User: The target is the response regulator MprA from Calidithermus.

Target sequence: MALILVVDDEASIRSFLRRTLSLYGHEVMVGETGLQAVEITAERCPDLMILDYNLPGLDGLEVLEAVARRCPSHKVLMLTGREDHEVEDRAVALGVGAFVQKPIDLNRLIALVDALLESP

Starting nanobody, numbered sequentially along the chain: QVQLQESGGGLVEAGGSLRLSCLGSGLDPSFHVQGWFRQAPGKEREFVASIIWSNGITNYADSVKGRFTISRDNAKNTVYLQMSSLKPEDTAVYYCAGFRRHEPSVWGQGTQVTVSS

Structure prediction before any mutation:
Amino acid sequence: MALILVVDDEASIRSFLRRTLSLYGHEVMVGETGLQAVEITAERCPDLMILDYNLPGLDGLEVLEAVARRCPSHKVLMLTGREDHEVEDRAVALGVGAFVQKPIDLNRLIALVDALLESP
Amino acid sequence: QVQLQESGGGLVEAGGSLRLSCLGSGLDPSFHVQGWFRQAPGKEREFVASIIWSNGITNYADSVKGRFTISRDNAKNTVYLQMSSLKPEDTAVYYCAGFRRHEPSVWGQGTQVTVSS
Repeated sequence: MALILVVDDEASIRSFLRRTLSLYGHEVMVGETGLQAVEITAERCPDLMILDYNLPGLDGLEVLEAVARRCPSHKVLMLTGREDHEVEDRAVALGVGAFVQKPIDLNRLIALVDALLESP
Repeated sequence: QVQLQESGGGLVEAGGSLRLSCLGSGLDPSFHVQGWFRQAPGKEREFVASIIWSNGITNYADSVKGRFTISRDNAKNTVYLQMSSLKPEDTAVYYCAGFRRHEPSVWGQGTQVTVSS
């Protein structure tokens, strides 16, 4: 049981992840924008943030920096639409623990979520 | 122009220690995180450690946690990687990297670390 924040501007992704992660026993918060993610984490730090790289307003890397300042113990899984070593290098340096390329493979997602939540 | 220069690499026996230095020049407020990556022969470059510029928060790869420490000396514009309890699998070229919010990342030339068994 963990608190998971899902941040993605696509309603279908948010609904899918909320439903799926809730069935796996997690409490799920959702945000549509980078600003919402920052606002939500100002009130509650999640155990895991699932973050889309391409958000309106703040991009995913800006969100990572802001949330890491407030919630240094949270884990991060990033959703990406393409392979980009520059983005991945930056994201890892900002504390991202795993990546999932869209379209989302459910089995891979759940395995990575479990692994991130079990790491210290 | 931003430039990063690594130093401190070399040959060391397993169980030993080394301190790598990354000297930066031309640094500006757009810099938000610096880190170390490494690449062993025939492998992809992998993350080692990072430090966030504004608040000093650090991140480490699982393979080095508890053995390596990243730190920064703002007065010298230098980031350090203190490596201890070195293992042969730590053998690699170590690269210093700097990440800026809206500009390409900057990388040093690399410094060789060789850990003999």

Expert: All structures and binding effects here are computed rather than measured, and reflect how a structure prediction model judges each interface.

User: The first round makes V33Y in the nanobody's CDR1, with E103D and P104D in CDR3. V33 rests against the target's A93 and L94, E103 hydrogen-bonds through its backbone to R90, and P104 grazes E86 and R90. What happens?

Expert: Predicted affinity decreases sharply, and the model finds no reliable binding pose. Tyrosine may be too bulky for the valine's place, and two aspartates near the target's E86 could be repelled.

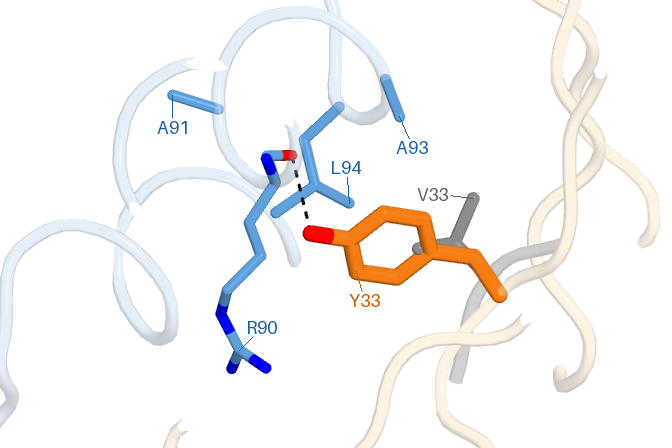
V33Y near target R90, A91, A93 and L94, with the old side chain gray, the new one orange and the target's residues blue. Throughout, dashed lines are the polar contacts of just the one model drawn; the text counts only contacts that most of the models share.

User: What about I52V in CDR2, with R101S and S105R? I52 touches the target's L94, R101 forms a salt bridge with E65, and S105 hydrogen-bonds to E86 through both backbone and side chain.

Expert: This ranks far lower than the reference, the best design so far, which is still the start. Its placement is uncertain. Removing a salt bridge, a hydroxyl and some hydrophobic surface together is probably too costly.

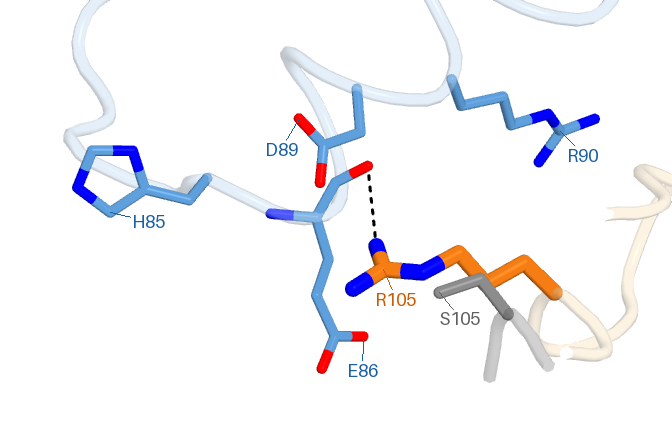
S105R beside target H85, E86, D89 and R90.

User: Next come F99V and R100L in CDR3. F99 lies against the target's D89, R90 and A93, while R100's backbone hydrogen-bonds to R90.

Expert: The pair is predicted to destabilize the complex greatly, leaving no dependable pose. Valine probably cannot cover the surface that the ring spans, though R100L may also contribute.

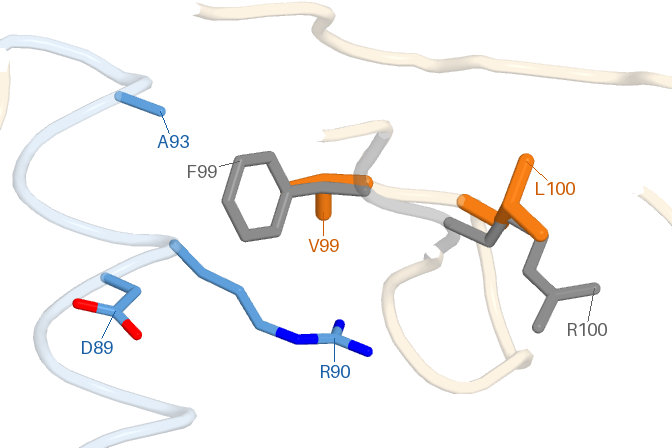
F99V and R100L laid onto the reference pose, by target D89, R90 and A93.

User: How do V33A and P104S fare? The valine meets the target's A93 and L94, and the proline only brushes E86 and R90.

Expert: The ranking is about the same, so the reference stays. The nanobody's A33 keeps just a faint contact with L94, and S104 is as peripheral as the proline. Both positions seem to tolerate a small residue here.

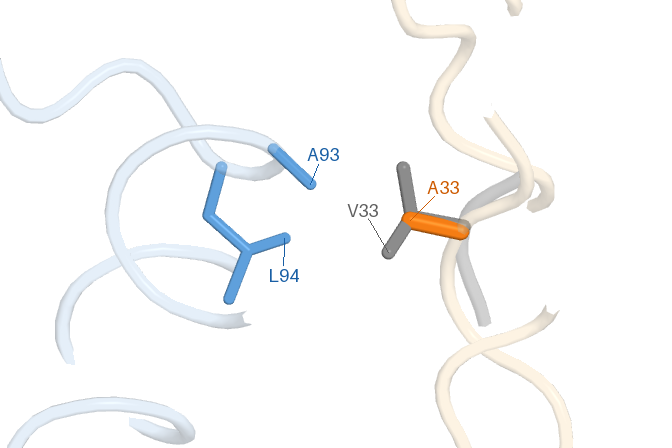
V33A next to target A93 and L94.

User: Now F31Y in CDR1, with I52F and W53R in CDR2. Of the three, only I52 has a steady target contact, with L94.

Expert: The variant ranks much lower and has no settled pose. A ring at 52 might crowd L94, or the other two mutations might reshape their loops.

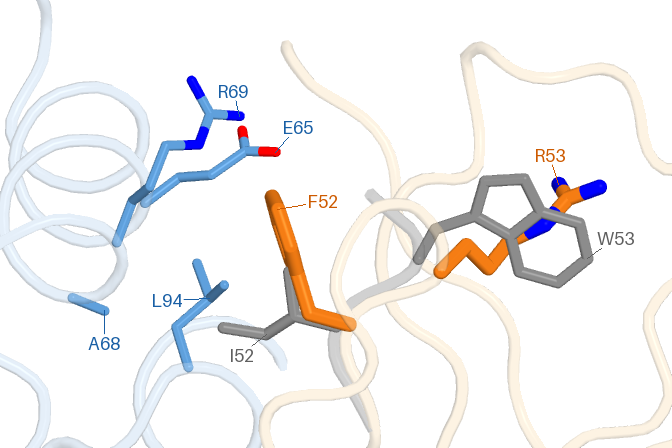
I52F and W53R laid onto the reference pose, near target E65, A68, R69 and L94.

User: And H32N with E103R? H32 sits against the target's E65 and hydrogen-bonds to it, and E103 has its backbone bond to R90.

Expert: Predicted affinity increases, and this becomes the reference. The nanobody's N32 only skims E65, while R103 keeps the backbone bond, so the contacts don't explain the gain. A more positive CDR3 may suit a helix carrying E86 and D89, but neither mutation is tested alone.

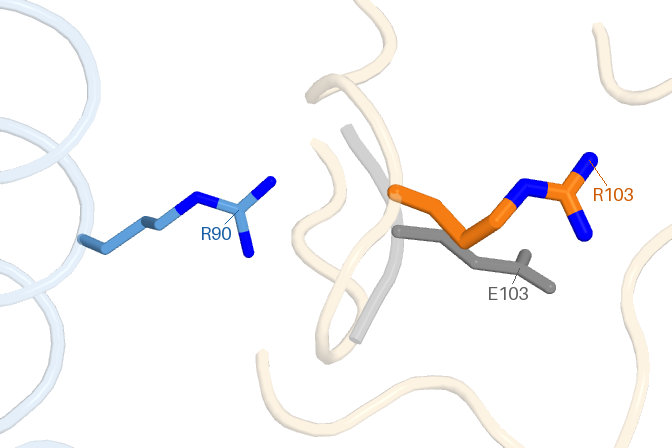
E103R with target R90.

User: From there, what do F99Q and R103T do? F99 covers the target's D89, R90 and A93, and R103's backbone bonds to R90.

Expert: They are predicted to destabilize the complex severely, and no trustworthy pose emerges. Polar, flexible glutamine is probably a poor substitute for a flat ring, and threonine gives up the positive charge.

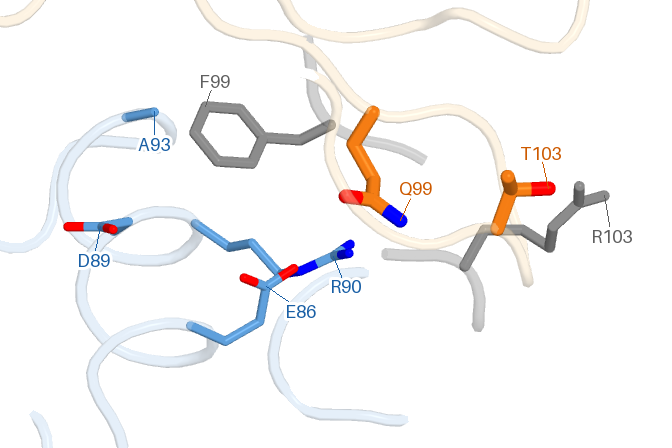
F99Q and R103T laid onto the reference pose, by target E86, D89, R90 and A93.

User: This round has Q34M in CDR1, with G56D and I57F in CDR2. Q34 and G56 make no lasting target contact, and I57 leans on R69.

Expert: It ranks higher, and all three mutations carry forward. The nanobody's F57 lies against the target's A68 and P72, while N32 now rests on E65 and N55 on R69. M34 and D56 still have no steady contact. The ring plausibly suits the nonpolar alanine and proline, though the other two could help shape the loops.

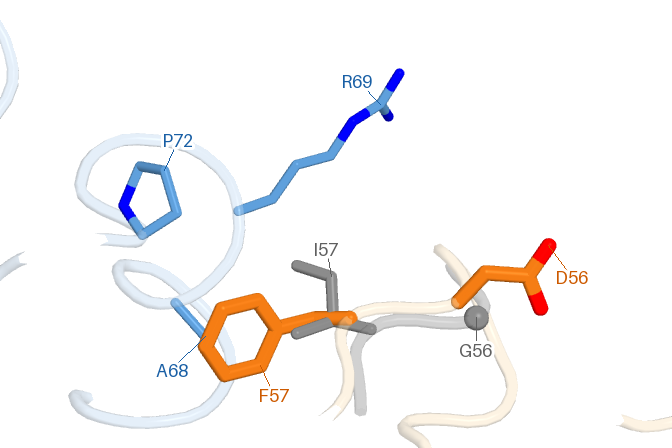
I57F and G56D near target A68, R69 and P72.

User: What of N55Y and F99P? N55 has that contact with the target's R69, and F99 spans D89, R90 and A93.

Expert: Predicted affinity decreases steeply, with no convincing pose. Proline removes the ring and constrains the CDR3 backbone, and tyrosine may be too large beside R69.

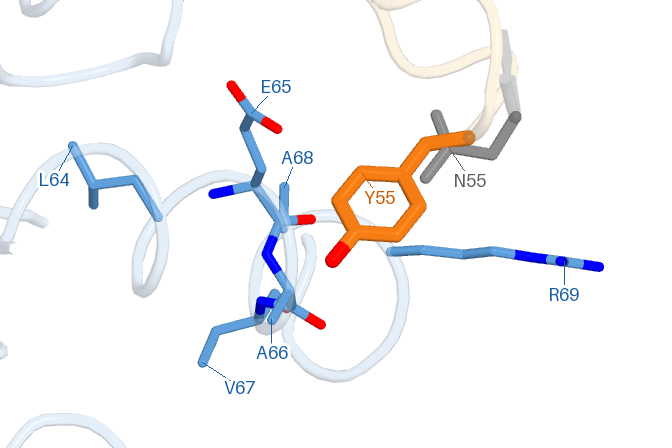
N55Y laid onto the reference pose, along target residues L64 to R69.

User: Suppose V33A is paired with F57E. V33 touches the target's A93 and L94, and F57 touches A68 and P72.

Expert: That ranks far below the reference, and the model cannot place it with confidence. V33A was tolerated in an earlier background, so suspicion falls on F57E, which would put a charge against a nonpolar patch.

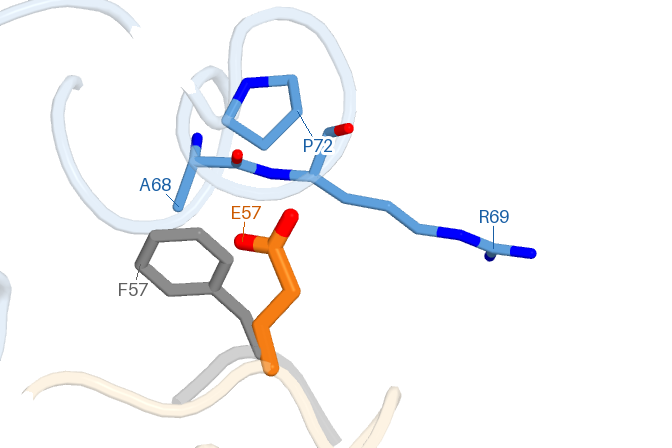
F57E laid onto the reference pose, by target A68, R69 and P72.

User: Then N32S and F99I? N32 now both touches and hydrogen-bonds to the target's E65, and F99 contacts D89, R90 and A93.

Expert: These are predicted to destabilize the complex. S32 still touches E65 but loses the hydrogen bond, and I99 reaches only R90. Also gone are the nanobody's N55 contact with R69, F57 contact with A68 and R103 bond to R90. Hydrophobicity alone seems insufficient at 99, although N32S may share the cost.

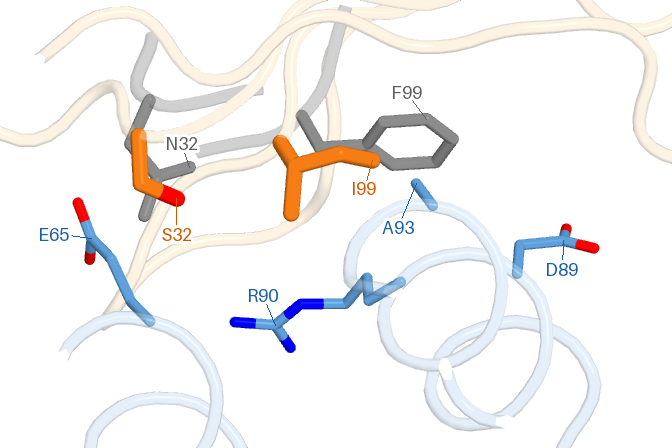
F99I and N32S with target E65, D89, R90 and A93.

User: How about V33W and R103G? The valine sits against the target's A93 and L94, and the arginine's backbone bonds to R90.

Expert: The design ranks much lower, without a credible pose. Tryptophan, like tyrosine earlier, may overfill position 33, and glycine could loosen CDR3.

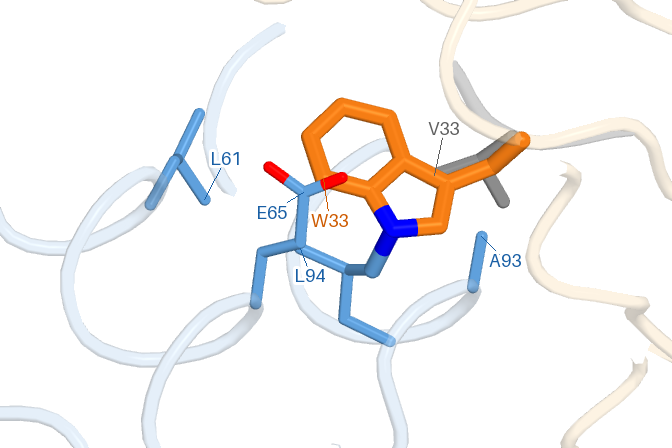
V33W among target L61, E65, A93 and L94.

User: Next are W53L and N59H, both in CDR2. W53 has no stable target contact, and N59 just brushes A93 and G95.

Expert: The pair is predicted to stabilize the complex and becomes the reference. The nanobody's H59 hydrogen-bonds to the backbone of A93 and L94 and lies against L94 and G95, while framework F37 gains a contact with V92. Histidine probably suits the exposed backbone where this target helix ends. L53 makes no steady contact, but an indirect contribution remains possible.

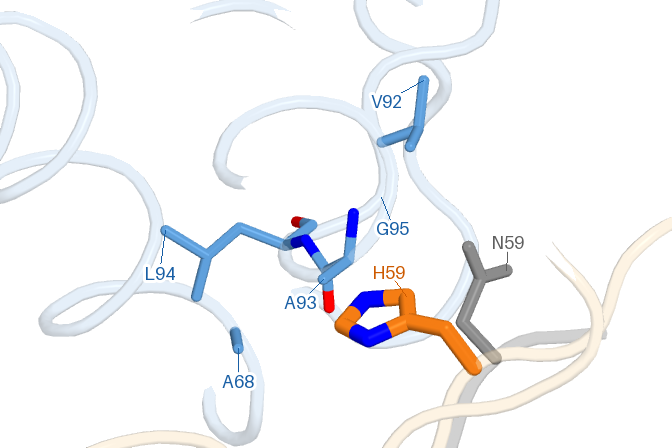
N59H with target A68, V92, A93, L94 and G95.

User: What follows from R103S, P104N and S105L? R103's backbone bonds to the target's R90, P104 grazes E86 and R90, and S105 bonds to E86 through backbone and side chain.

Expert: Predicted affinity decreases greatly, and the pose is unresolved. Leucine has no hydroxyl to offer E86, and changing three consecutive residues may reshape the loop.

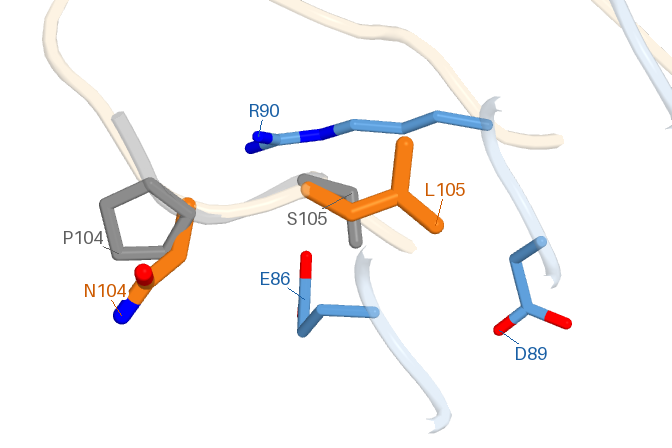
S105L and P104N laid onto the reference pose, near target E86, D89 and R90.

User: And F99Y with S105A? F99 rests on the target's D89, R90 and A93, and S105 has both its bonds to E86.

Expert: Although each differs by only a hydroxyl, the variant ranks far lower. Y99 touches only R90, and A105 keeps only the backbone bond to E86. The nanobody also loses F37's contact with V92, F57's with A68 and N55's backbone bond to R69. Such scattered losses suggest the whole nanobody shifts, and either mutation could be responsible.

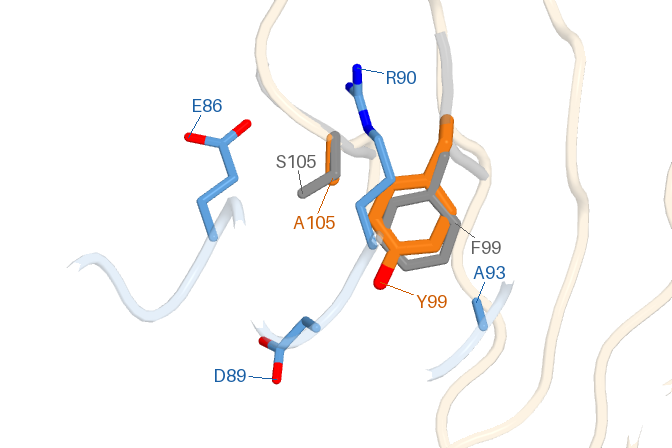
F99Y and S105A beside target E86, D89, R90 and A93.

User: Now S50R and H59I in CDR2. S50 touches the target's A93 and hydrogen-bonds to its backbone. H59 bonds to the backbone of A93 and L94 and contacts L94 and G95.

Expert: A large destabilization of the complex is predicted, with no firm pose. Isoleucine cannot make histidine's hydrogen bonds, and arginine is probably too long for the serine's space.

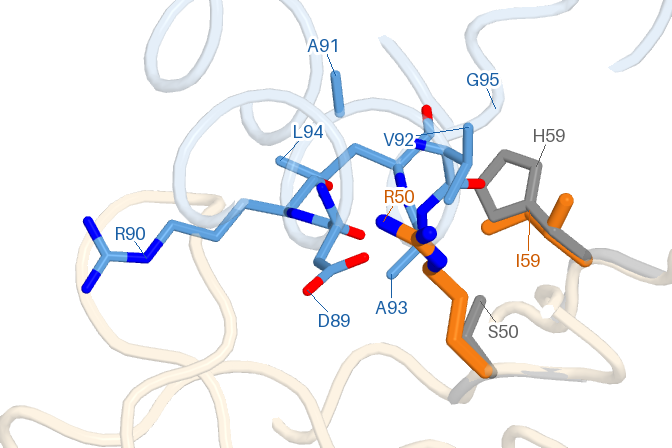
H59I and S50R laid onto the reference pose, along target residues D89 to G95.

User: What do N55D and R103I do? N55 touches the target's R69 and makes a backbone hydrogen bond with it, and R103 has its backbone bond to R90.

Expert: Predicted affinity decreases. D55 keeps both contacts and adds a salt bridge with R69, but I103 loses the R90 bond and only skims E86. The cost at 103 plausibly outweighs the new charge pair, though N55D's own effect is unknown.

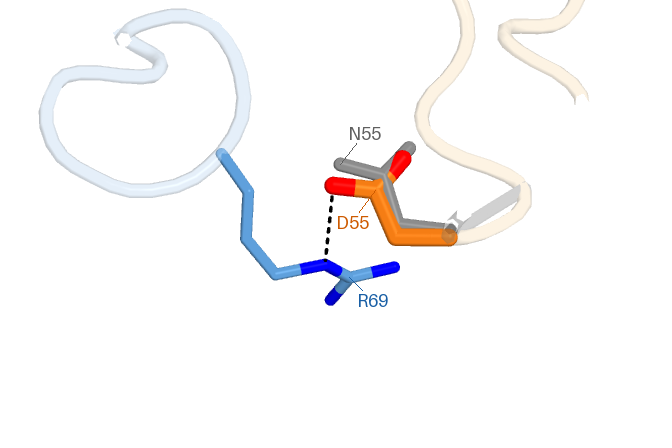
N55D facing target R69.

User: What about S50K, F99R and P104Y? S50 bonds to and touches the target's A93, F99 covers D89, R90 and A93, and P104 lightly meets E86 and R90.

Expert: The combination ranks far lower, and its binding position is in doubt. Lysine may crowd A93, arginine at 99 would bring a like charge toward R90, and tyrosine adds further bulk.

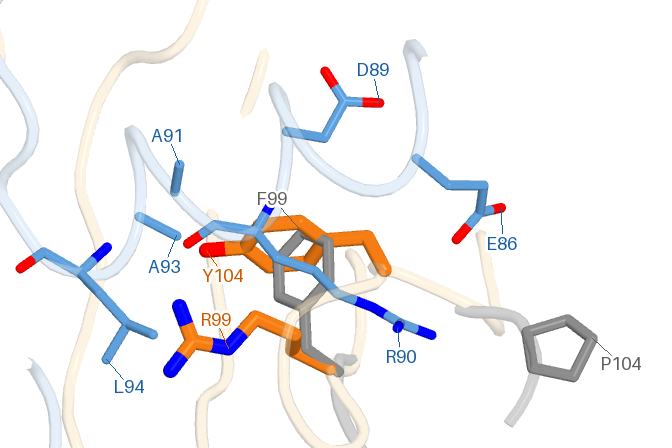
F99R and P104Y laid onto the reference pose, near target E86, D89, R90, A91, A93 and L94.

User: Which design is best overall?

Expert: The one carrying H32N, Q34M, W53L, G56D, I57F, N59H and E103R. It ranks far higher than the start, and its predicted interface is confident.

Final sequence: QVQLQESGGGLVEAGGSLRLSCLGSGLDPSFNVMGWFRQAPGKEREFVASIILSNDFTHYADSVKGRFTISRDNAKNTVYLQMSSLKPEDTAVYYCAGFRRHRPSVWGQGTQVTVSS

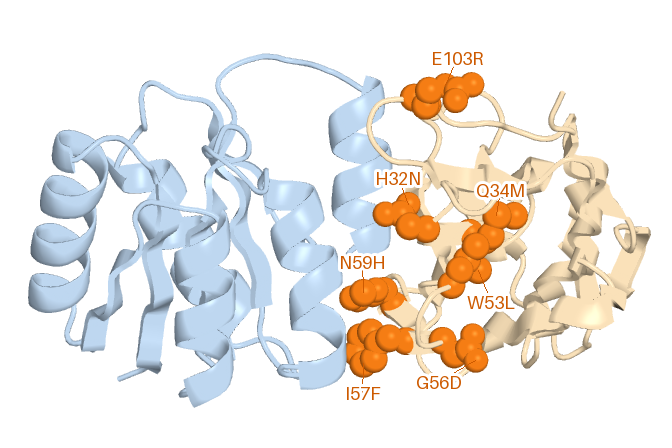
The whole final complex, with the target pale blue, the nanobody pale orange and side chains that differ from the start as orange spheres.

User: So what does this target want from a binder?

Expert: The predictions favor nonpolar cover for the target's helix from D89 to L94, supplied by the nanobody's F99, V33 and I52 and by framework F37, F47 and W107. At that helix's end they favor hydrogen-bond donors for the backbone, a small S50 and a histidine at 59. An aromatic ring at 57 suits the target's A68, R69 and P72, with N55 also meeting R69.

Around this core, the target's acidic residues take polar or positive partners: E65 pairs with the nanobody's N32 and R101, D89 with R45, and E86 with S105. R100 and R103 hold the target's R90 through their backbones.

The predictions argue against replacing F99, since every variant doing so ranks lower, even with tyrosine. They also disfavor large rings at 33, long basic side chains at 50, an acid at 57 and losing the hydroxyl at 105. Every round combines mutations, so these preferences are inferences, and whether any design really binds is unknown.